# Nanobody design against a Brevibacterium McjB C-terminal domain protein

A phenylalanine follows two consecutive prolines in a loop of this target, giving that stretch an unusual run of ring-shaped side chains. The target is a microcin J25-processing protein McjB C-terminal domain-containing protein from Brevibacterium, possibly just one domain of it, and the binder is a 119-residue nanobody. All structures and binding outcomes here come from computational prediction, not measurement.

Target sequence: MLIQLTVRVASIIQRRDSARLRELLTTIACRARPAAYEETNAIKEQVLTASPECRGNDACLTRSITIALLCRLRGRWPSWCVGVSLTPPFTAHAWVEAEDRVVEDILLVGDYRTFYKVEAGRSSRSAARP

Starting nanobody: QVQLQESGGGLVQSGGSLRLSCAASRNDVRFVIMGWYRQAPGNQRELVASIFGKDLTYYVDSVKGRFTISRDIAENTVYLQMNSLNPEDTAVYYCKGEYFEGVLFEDYWGKGTQVTVSS

Structure prediction before any mutation:
């Protein structure tokens, strides 16, 4: 299945220099249109089913990048987000959003703060929401 | 690379106070989350207190009202003021920082400082 290959790619690129990772994701996203919520959520469910290594809270980078890359293969890009869950004891986290909604993430049920996002480059009129 | 260094541990009598400090080796590295953990002999390392930014704090129930976590952003330092100490607070205390650089999350731990509370 394409999912496991994409998980491998995500795990490799997340090991790159941190500045280069953000630039790489920005480049990958620049010609994509925003992803729809239902499509992104379905892809997340497929990733979690197919890849045990994406299931833990400590796998948030690999999981979020994998979802975004799978969307990109369909010409779409969700907002790829980095921030912190404010559910004590506070946890740095990476996730995806689509249509200004967090795609189901147990660490983000409570309060959180977003530090930055990598957005689809071909957005229509919507701006990222806090 | 950034390193964390704890200080301020020692021996104190029950009812006493100590102030732990944990300094980062670089001021241009900003930890998003800092915290204090402790490990008594034979136990797992456990959270004591954590802080997000400069003013969002969390304490485990056993230390609420006695311990205060704070930080100095300019000195890149986190503190733990420990009051009304009792022998059950005896442990090695570790500083933790969650460093954010670009898209990487890295956890950094100090080497620990011993706190011993005599009865």
């Amino acid at each position: 299945m394409l999912i496991q290959l994409t998980v491998r790619v995500a795990s490799i690129i997340q090991r790159r220099d941190s500045a280069r990772l953000r630039e790489l994701l920005t480049t990958i996203a620049c010609r994509a249109r925003p992803a729809a919520y239902e499509e992104t959520n379905a892809i997340k469910e497929q990733v979690l089913t197919a890849s045990p290594e994406c299931r833990g809270n400590d796998a948030c980078l690999t999981r979020s990048i994998t979802i975004a890359l799978l969307c990109r293969l369909r010409g779409r890009w969700p907002s790829w987000c980095v921030g912190v869950s404010l559910t004590p004891p506070f946890t740095a986290h990476a996730w995806v959003e689509a249509e200004d909604r967090v795609v189901e993430d147990i660490l983000l049920v409570g309060d959180y703060r977003t530090f930055y996002k990598v957005e689809a480059g071909r957005s229509s009129r919507s701006a990222a929401r806090p | 690379q950034v390193q964390l260094q704890e200080s301020g541990g020692g021996l104190v009598q029950s009812g006493g106070s100590l102030r732990l400090s944990c300094a980062a080796s670089r001021n241009d590295v900003r930890f998003v989350i800092m915290g204090w953990y402790r490990q008594a002999p034979g136990n797992q390392r456990e959270l004591v207190a954590s802080i997000f930014g400069k003013d969002l704090t969390y304490y485990v129930d056993s230390v609420k009202g006695r311990f205060t976590i704070s930080r100095d952003i300019a000195e890149n330092t986190v503190y733990l003021q420990m009051n009304s100490l009792n022998p059950e607070d005896t442990a090695v205390y570790y500083c933790k920082g969650e460093y954010f650089e670009g898209v990487l999350f890295e956890d950094y731990w100090g080497k620990g400082t011993q706190v011993t509370v005599s009865s």

Residues are numbered sequentially along each chain, without an antibody numbering scheme. Each trial makes replacements in the current lead, the best design up to that point. The first lead is the starting nanobody, which the model cannot place reliably on the target.

## The binder's CDR loops

Trial 1 puts isoleucine in place of Phe52 in CDR2 and methionine in place of Phe105 in CDR3, producing looser predicted binding than the current lead. Both trade an aromatic ring for a nonaromatic hydrophobic side chain. Neither design docks convincingly, so contacts cannot explain the difference.

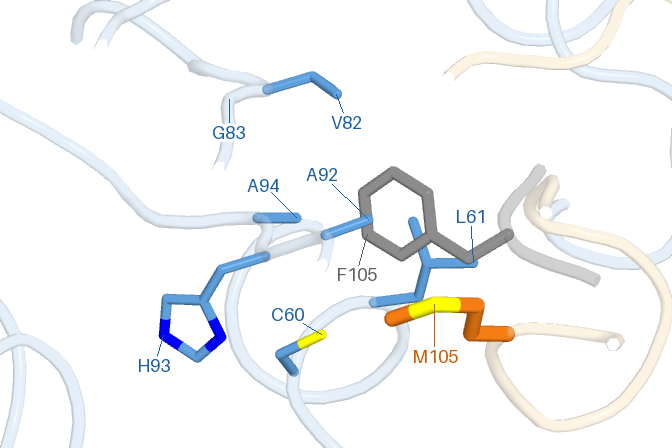
Methionine in place of binder Phe105 near target Leu61, Val82 and Ala92, with the old side chain gray, the new one orange and target residues blue. In every panel, a dashed line is a polar contact in that particular model; the text counts only contacts that most of the models share.

Trial 2 has phenylalanine in place of Ile33 in CDR1, tyrosine in place of Phe52, phenylalanine in place of Tyr58 in CDR2 and tryptophan in place of Phe105. Per the model, the set probably impairs recognition of the target. Mostly bulkier aromatics leave the placement unresolved.

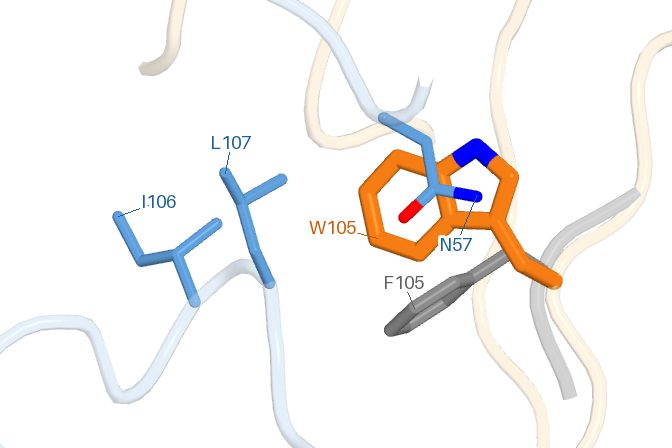
Tryptophan in place of binder Phe105, with the designs superimposed beside target Asn57, Ile106 and Leu107.

In trial 3, with aspartate in place of Ser50, alanine in place of Phe52, glycine in place of Leu56 and alanine in place of Phe105, predicted recognition is poorer. This strips hydrophobic surface from CDR2 and CDR3, but again there are no dependable contacts to interpret. The starting design stays the lead.

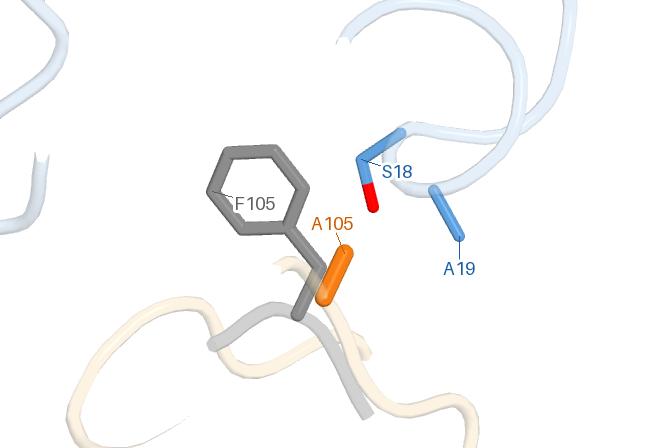
Alanine in place of binder Phe105, with the designs superimposed beside target Ser18 and Ala19.

## Around the target's Pro88–Phe90 loop

Trial 4 puts arginine in place of Leu56 in CDR2, and the predicted result is much better. The nanobody now has a well-defined position. Arg56 lies against target Phe90 and forms a salt bridge with target Asp111, despite the like charge of target Arg113 nearby. Arginine probably suits this spot because its long stem can cover a ring while its charged tip stays in polar surroundings. This variant becomes the current lead.

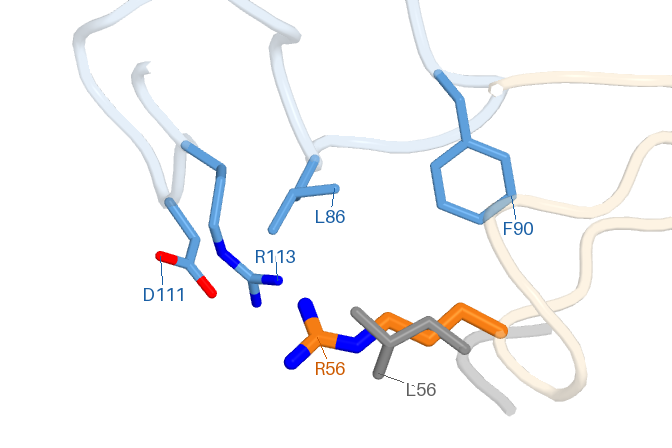
Arginine in place of binder Leu56, with target Leu86, Phe90, Asp111 and Arg113.

With histidine in place of Tyr58 in trial 5, predicted affinity decreases. Binder Tyr58 spans target Pro88, Pro89 and Phe90, whereas histidine reaches only the prolines. Aromatic faces stack well against proline, and the smaller, more polar ring probably covers too little of the loop. A new contact between binder Phe100 and target Val82 does not compensate.

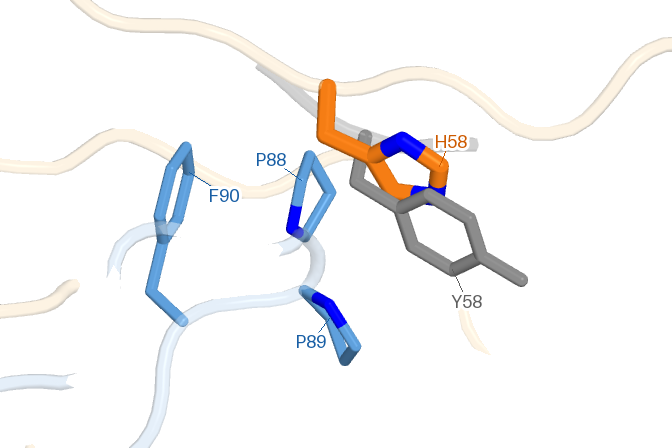
Histidine in place of binder Tyr58, with target Pro88, Pro89 and Phe90.

Trial 6 applies methionine in place of Ser50, tyrosine in place of Phe52, isoleucine in place of Val103 and methionine in place of Leu104, yielding a much looser predicted binder. In the lead, Ser50 hydrogen-bonds to the backbone of target Pro89, and Phe52 rests among target Val84, Leu86, Phe90 and Phe115. In CDR3, Val103 meets target Ser18, and Leu104 meets target Val82, Gly83 and Ala92. The variant has no reliable placement. Losing the serine hydroxyl may contribute, but no replacement is isolated.

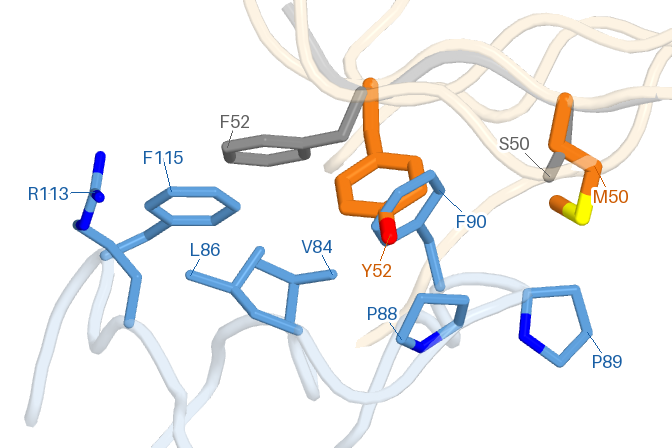
Tyrosine in place of binder Phe52 and methionine in place of Ser50, superimposed near target Val84, Pro89, Phe90 and Phe115.

Trial 7 combines lysine in place of Arg30, leucine in place of Phe52, aspartate in place of Gly102 and proline in place of Phe105, producing far looser modelled binding. The docking becomes uncertain. In the lead, Arg30 has no stable target contact and Gly102 only grazes target Ser18 and Ala19, while Phe105 nestles among target Cys60, Leu61, Val82, Ala92, His93 and Ala94. Proline is a plausible culprit, since it removes that ring and constrains the CDR3 backbone.

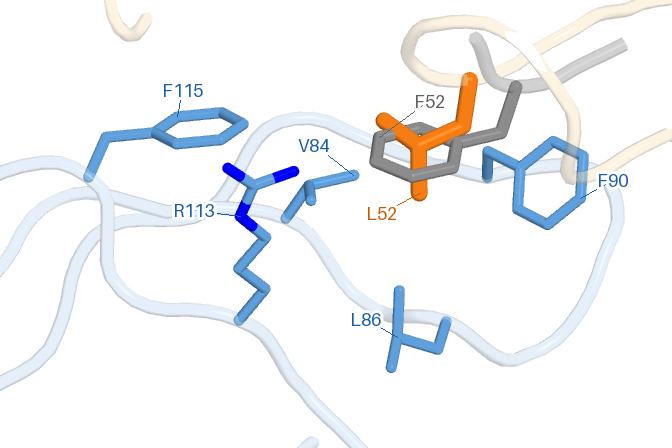
Leucine in place of binder Phe52, with target Val84, Leu86, Phe90 and Phe115.

Trial 8 has aspartate in place of Ser50, leucine in place of Ile51, asparagine in place of Tyr58 and valine in place of Phe105. Per the model, these probably impair recognition severely, and no clear binding position remains. Ile51 only brushes target Phe90 in the lead, but the other replacements remove two well-engaged rings and put a negative charge beside the backbone of target Pro89.

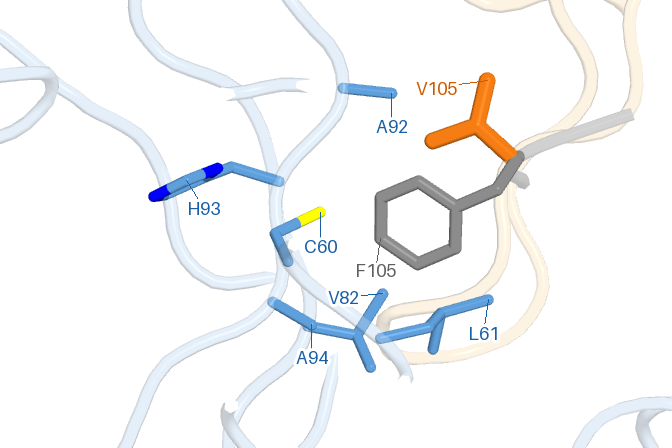
Valine in place of binder Phe105, superimposed near target Leu61, Val82 and Ala92.

In trial 9, with leucine in place of Phe52 and aspartate in place of Tyr58, predicted recognition is poorer. Leu52 keeps target Val84, Leu86 and Phe90 but misses Phe115, and Asp58 retains only target Pro88. Binder Leu47 and Ser50 lose their hold on target Pro89, and the Arg56 salt bridge disappears. Binder Arg56 gains target Leu86 and Leu104 gains a backbone hydrogen bond to target Ser18, apparently too little to offset the thinner coverage of the loop.

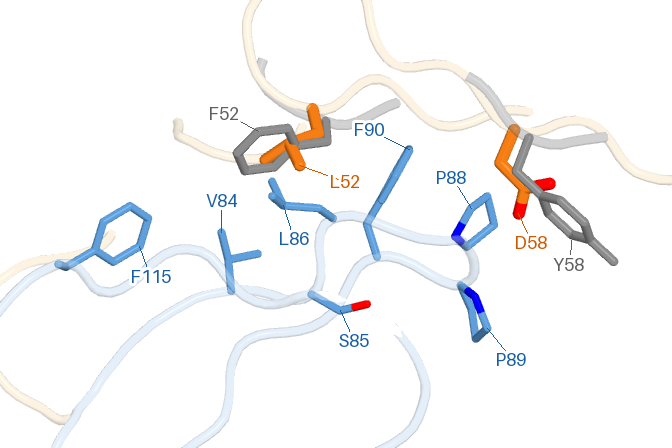
Leucine in place of binder Phe52 and aspartate in place of Tyr58, with target Val84, Leu86, Pro88, Pro89 and Phe90.

Trial 10 pairs aspartate in place of Tyr58 with tyrosine in place of Glu106 in CDR3, and the predicted result is much worse. The model can no longer settle on a position. Glu106 has no persistent target contact in the lead, so suspicion falls on exchanging the Tyr58 ring for a short, charged group against a nonpolar loop.

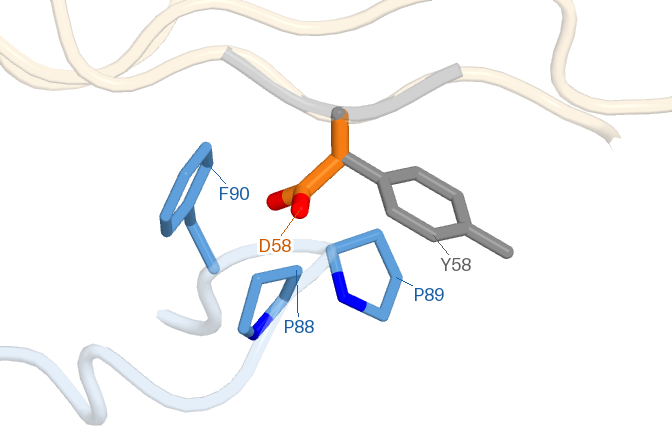
Aspartate in place of binder Tyr58, superimposed near target Pro88, Pro89 and Phe90.

With alanine in place of Ile33 and valine in place of Arg56 in trial 11, predicted affinity decreases. Alanine hardly reaches target Phe90, which isoleucine lies against. Valine keeps that ring but cannot pair with target Asp111. The nanobody shifts: binder Ser50 trades its hydrogen bond to target Pro89 for simple contact, Tyr58 loses that proline, and Glu101 gains a backbone hydrogen bond to target Ser18. Either shortened side chain could be responsible.

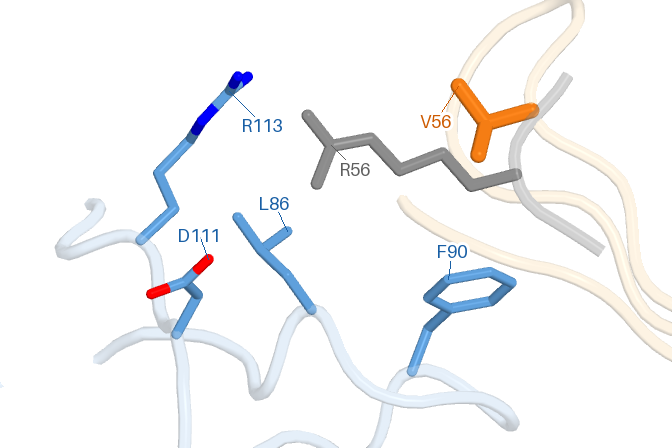
Valine in place of binder Arg56, with target Leu86, Phe90, Asp111 and Arg113.

## The binder's aromatic contacts

Trial 12 applies valine in place of Phe105 alone, yielding a looser predicted binder. Of the broad patch that phenylalanine covers, valine touches only target Ala92, suggesting that it is too short for this hydrophobic surface. Binder Phe100 picks up target Val82 and Glu101 makes a backbone hydrogen bond to target Ser18, without making up the loss.

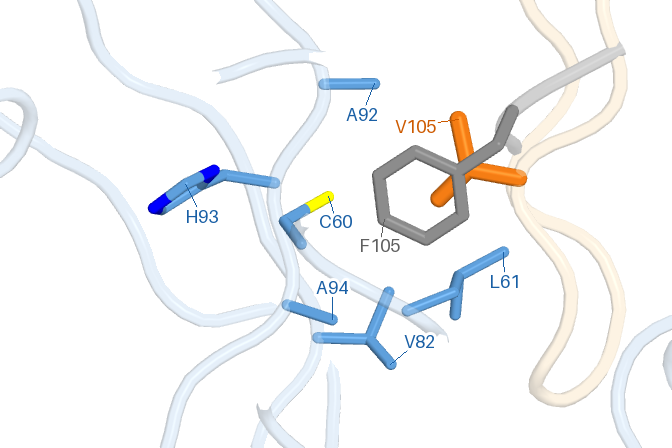
Valine in place of binder Phe105, with target Leu61, Val82, Ala92 and His93.

Trial 13, with only leucine in place of Tyr58, produces far looser predicted binding. The contacts with target Pro88, Pro89 and Phe90 give way to an uncertain placement. Since histidine keeps the nanobody docked and leucine does not, a flat ring probably matters more here than hydrophobicity alone.

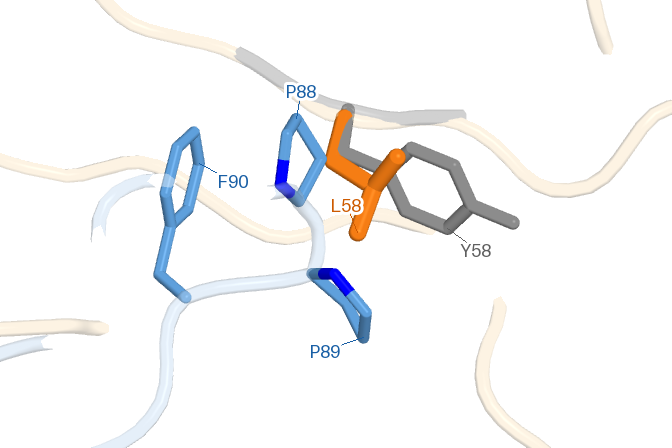
Leucine in place of binder Tyr58, superimposed near target Pro88, Pro89 and Phe90.

## The target's helix and strands

Trial 14 combines leucine in place of Phe52, aspartate in place of Gly102, isoleucine in place of Val103 and tyrosine in place of Glu106. Per the model, the set probably enhances recognition. Asp102 meets target Ser18 and forms a salt bridge with Arg22 on the helix. Where valine touches only target Ser18, Ile103 makes a backbone hydrogen bond to it and reaches Leu21, Arg22, Trp80 and Tyr116. Binder Glu101 also bonds to target Ser18 through the backbone, and Phe100 gains target Gly83 and Val84.

Meanwhile, Leu52 keeps only target Phe90, Tyr106 finds no lasting partner, and the Arg56 salt bridge is lost. The richer helix contacts probably outweigh these losses, though no single replacement can be credited. All four appear in earlier losing combinations, which shows how much context matters. This variant becomes the current lead.

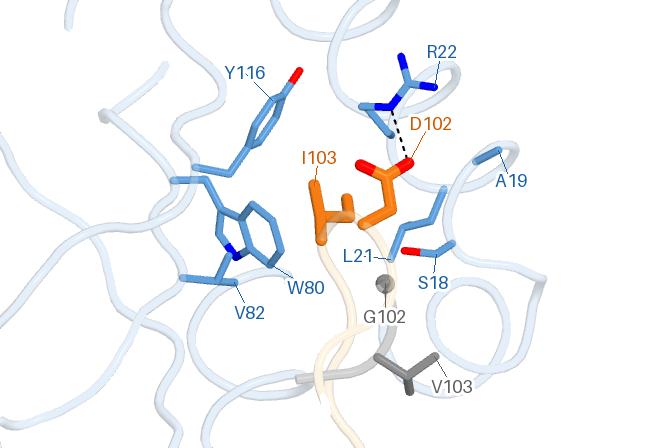
Isoleucine in place of binder Val103 and aspartate in place of Gly102, superimposed near target Ser18, Leu21, Arg22, Trp80 and Tyr116.

In trial 15, with methionine in place of Ile103 and tyrosine in place of Phe105, predicted recognition is much poorer. The variant has no dependable docking position. Methionine may fit target Leu21 and Trp80 less snugly than branched isoleucine, or the tyrosine hydroxyl may be unwelcome near target Leu61 and Ala92. The trial cannot separate these possibilities.

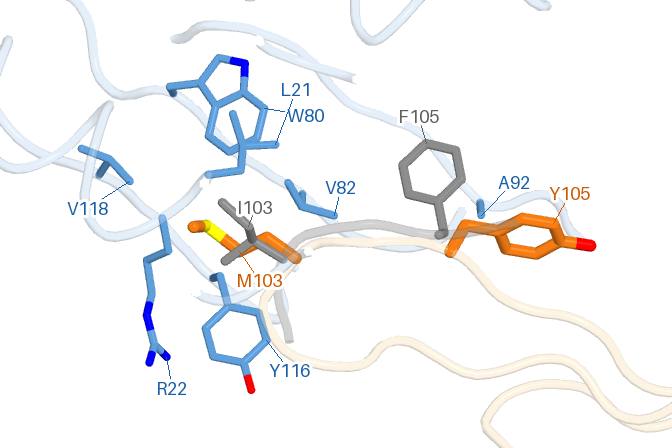
Methionine in place of binder Ile103 and tyrosine in place of Phe105, with target Leu21, Trp80, Val82 and Ala92.

Trial 16 puts isoleucine in place of Thr57 in CDR2 and threonine in place of Glu98 in CDR3, and the predicted result is much better. Position 57 skims target Phe90 before and after, while Thr98 gives up glutamate's hydrogen bond to the backbone of target Ala92 and only grazes that residue. These contacts do not explain the gain. Elsewhere, binder Phe105 takes over target Gly83 and Val84 from Phe100, which also leaves target Ala92, and Asp102 gains target Ala19. CDR3 may simply settle better. Both replacements are kept.

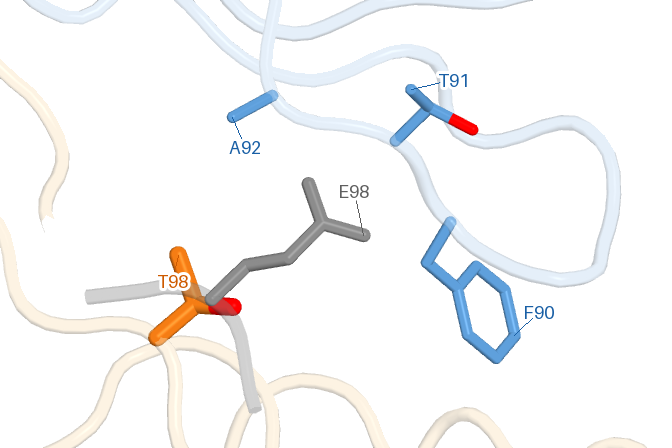
Threonine in place of binder Glu98, with target Phe90, Thr91 and Ala92.

## The interface as a whole

The trial 16 variant is the best design overall, with a confidently modelled interface and far better predicted binding than the start. It carries the replacements from trials 4, 14 and 16.

Final nanobody: QVQLQESGGGLVQSGGSLRLSCAASRNDVRFVIMGWYRQAPGNQRELVASILGKDRIYYVDSVKGRFTISRDIAENTVYLQMNSLNPEDTAVYYCKGTYFEDILFYDYWGKGTQVTVSS

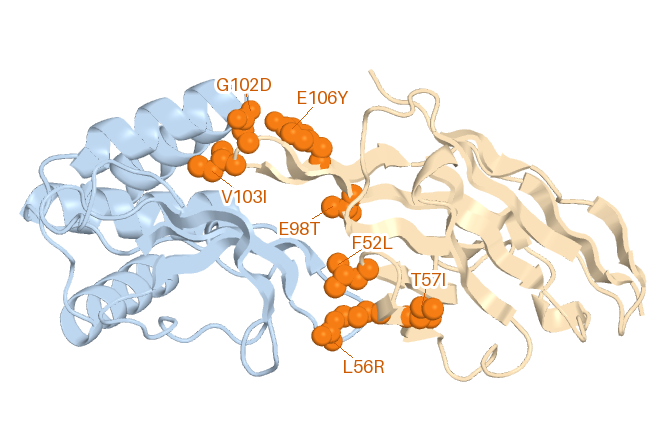
The final complex, with the target pale blue, the binder pale orange and side chains that differ from the start as orange spheres.

At the target's Pro88–Phe90 loop, the predictions favor tyrosine at binder position 58, supported by hydrophobic Ile33, Leu47 and Leu52 and by a small hydrogen-bonding Ser50. Arginine is favored at 56, where it ends up against target Leu86 and Phe90, and its early salt bridge appears dispensable.

On the target's strands, they favor phenylalanine at binder position 105, covering target Val82, Gly83, Val84, Ala92 and Phe115, with binder Phe100 and Val32 alongside. At the helix, they favor an acidic residue at 102 facing target Arg22, hydrophobic Ile103 and Leu104 against target Leu21, and CDR3 backbone hydrogen bonds to target Ser18. Ile57 and Thr98 are favored as a pair, for reasons the contacts leave open.

The clearest things to avoid, according to the model, are a smaller or nonaromatic side chain at binder position 58 and a short one at 105. Replacing Ser50, shortening Ile33, or putting methionine at 103 or tyrosine at 105 also looks risky, though these are tested only in combinations.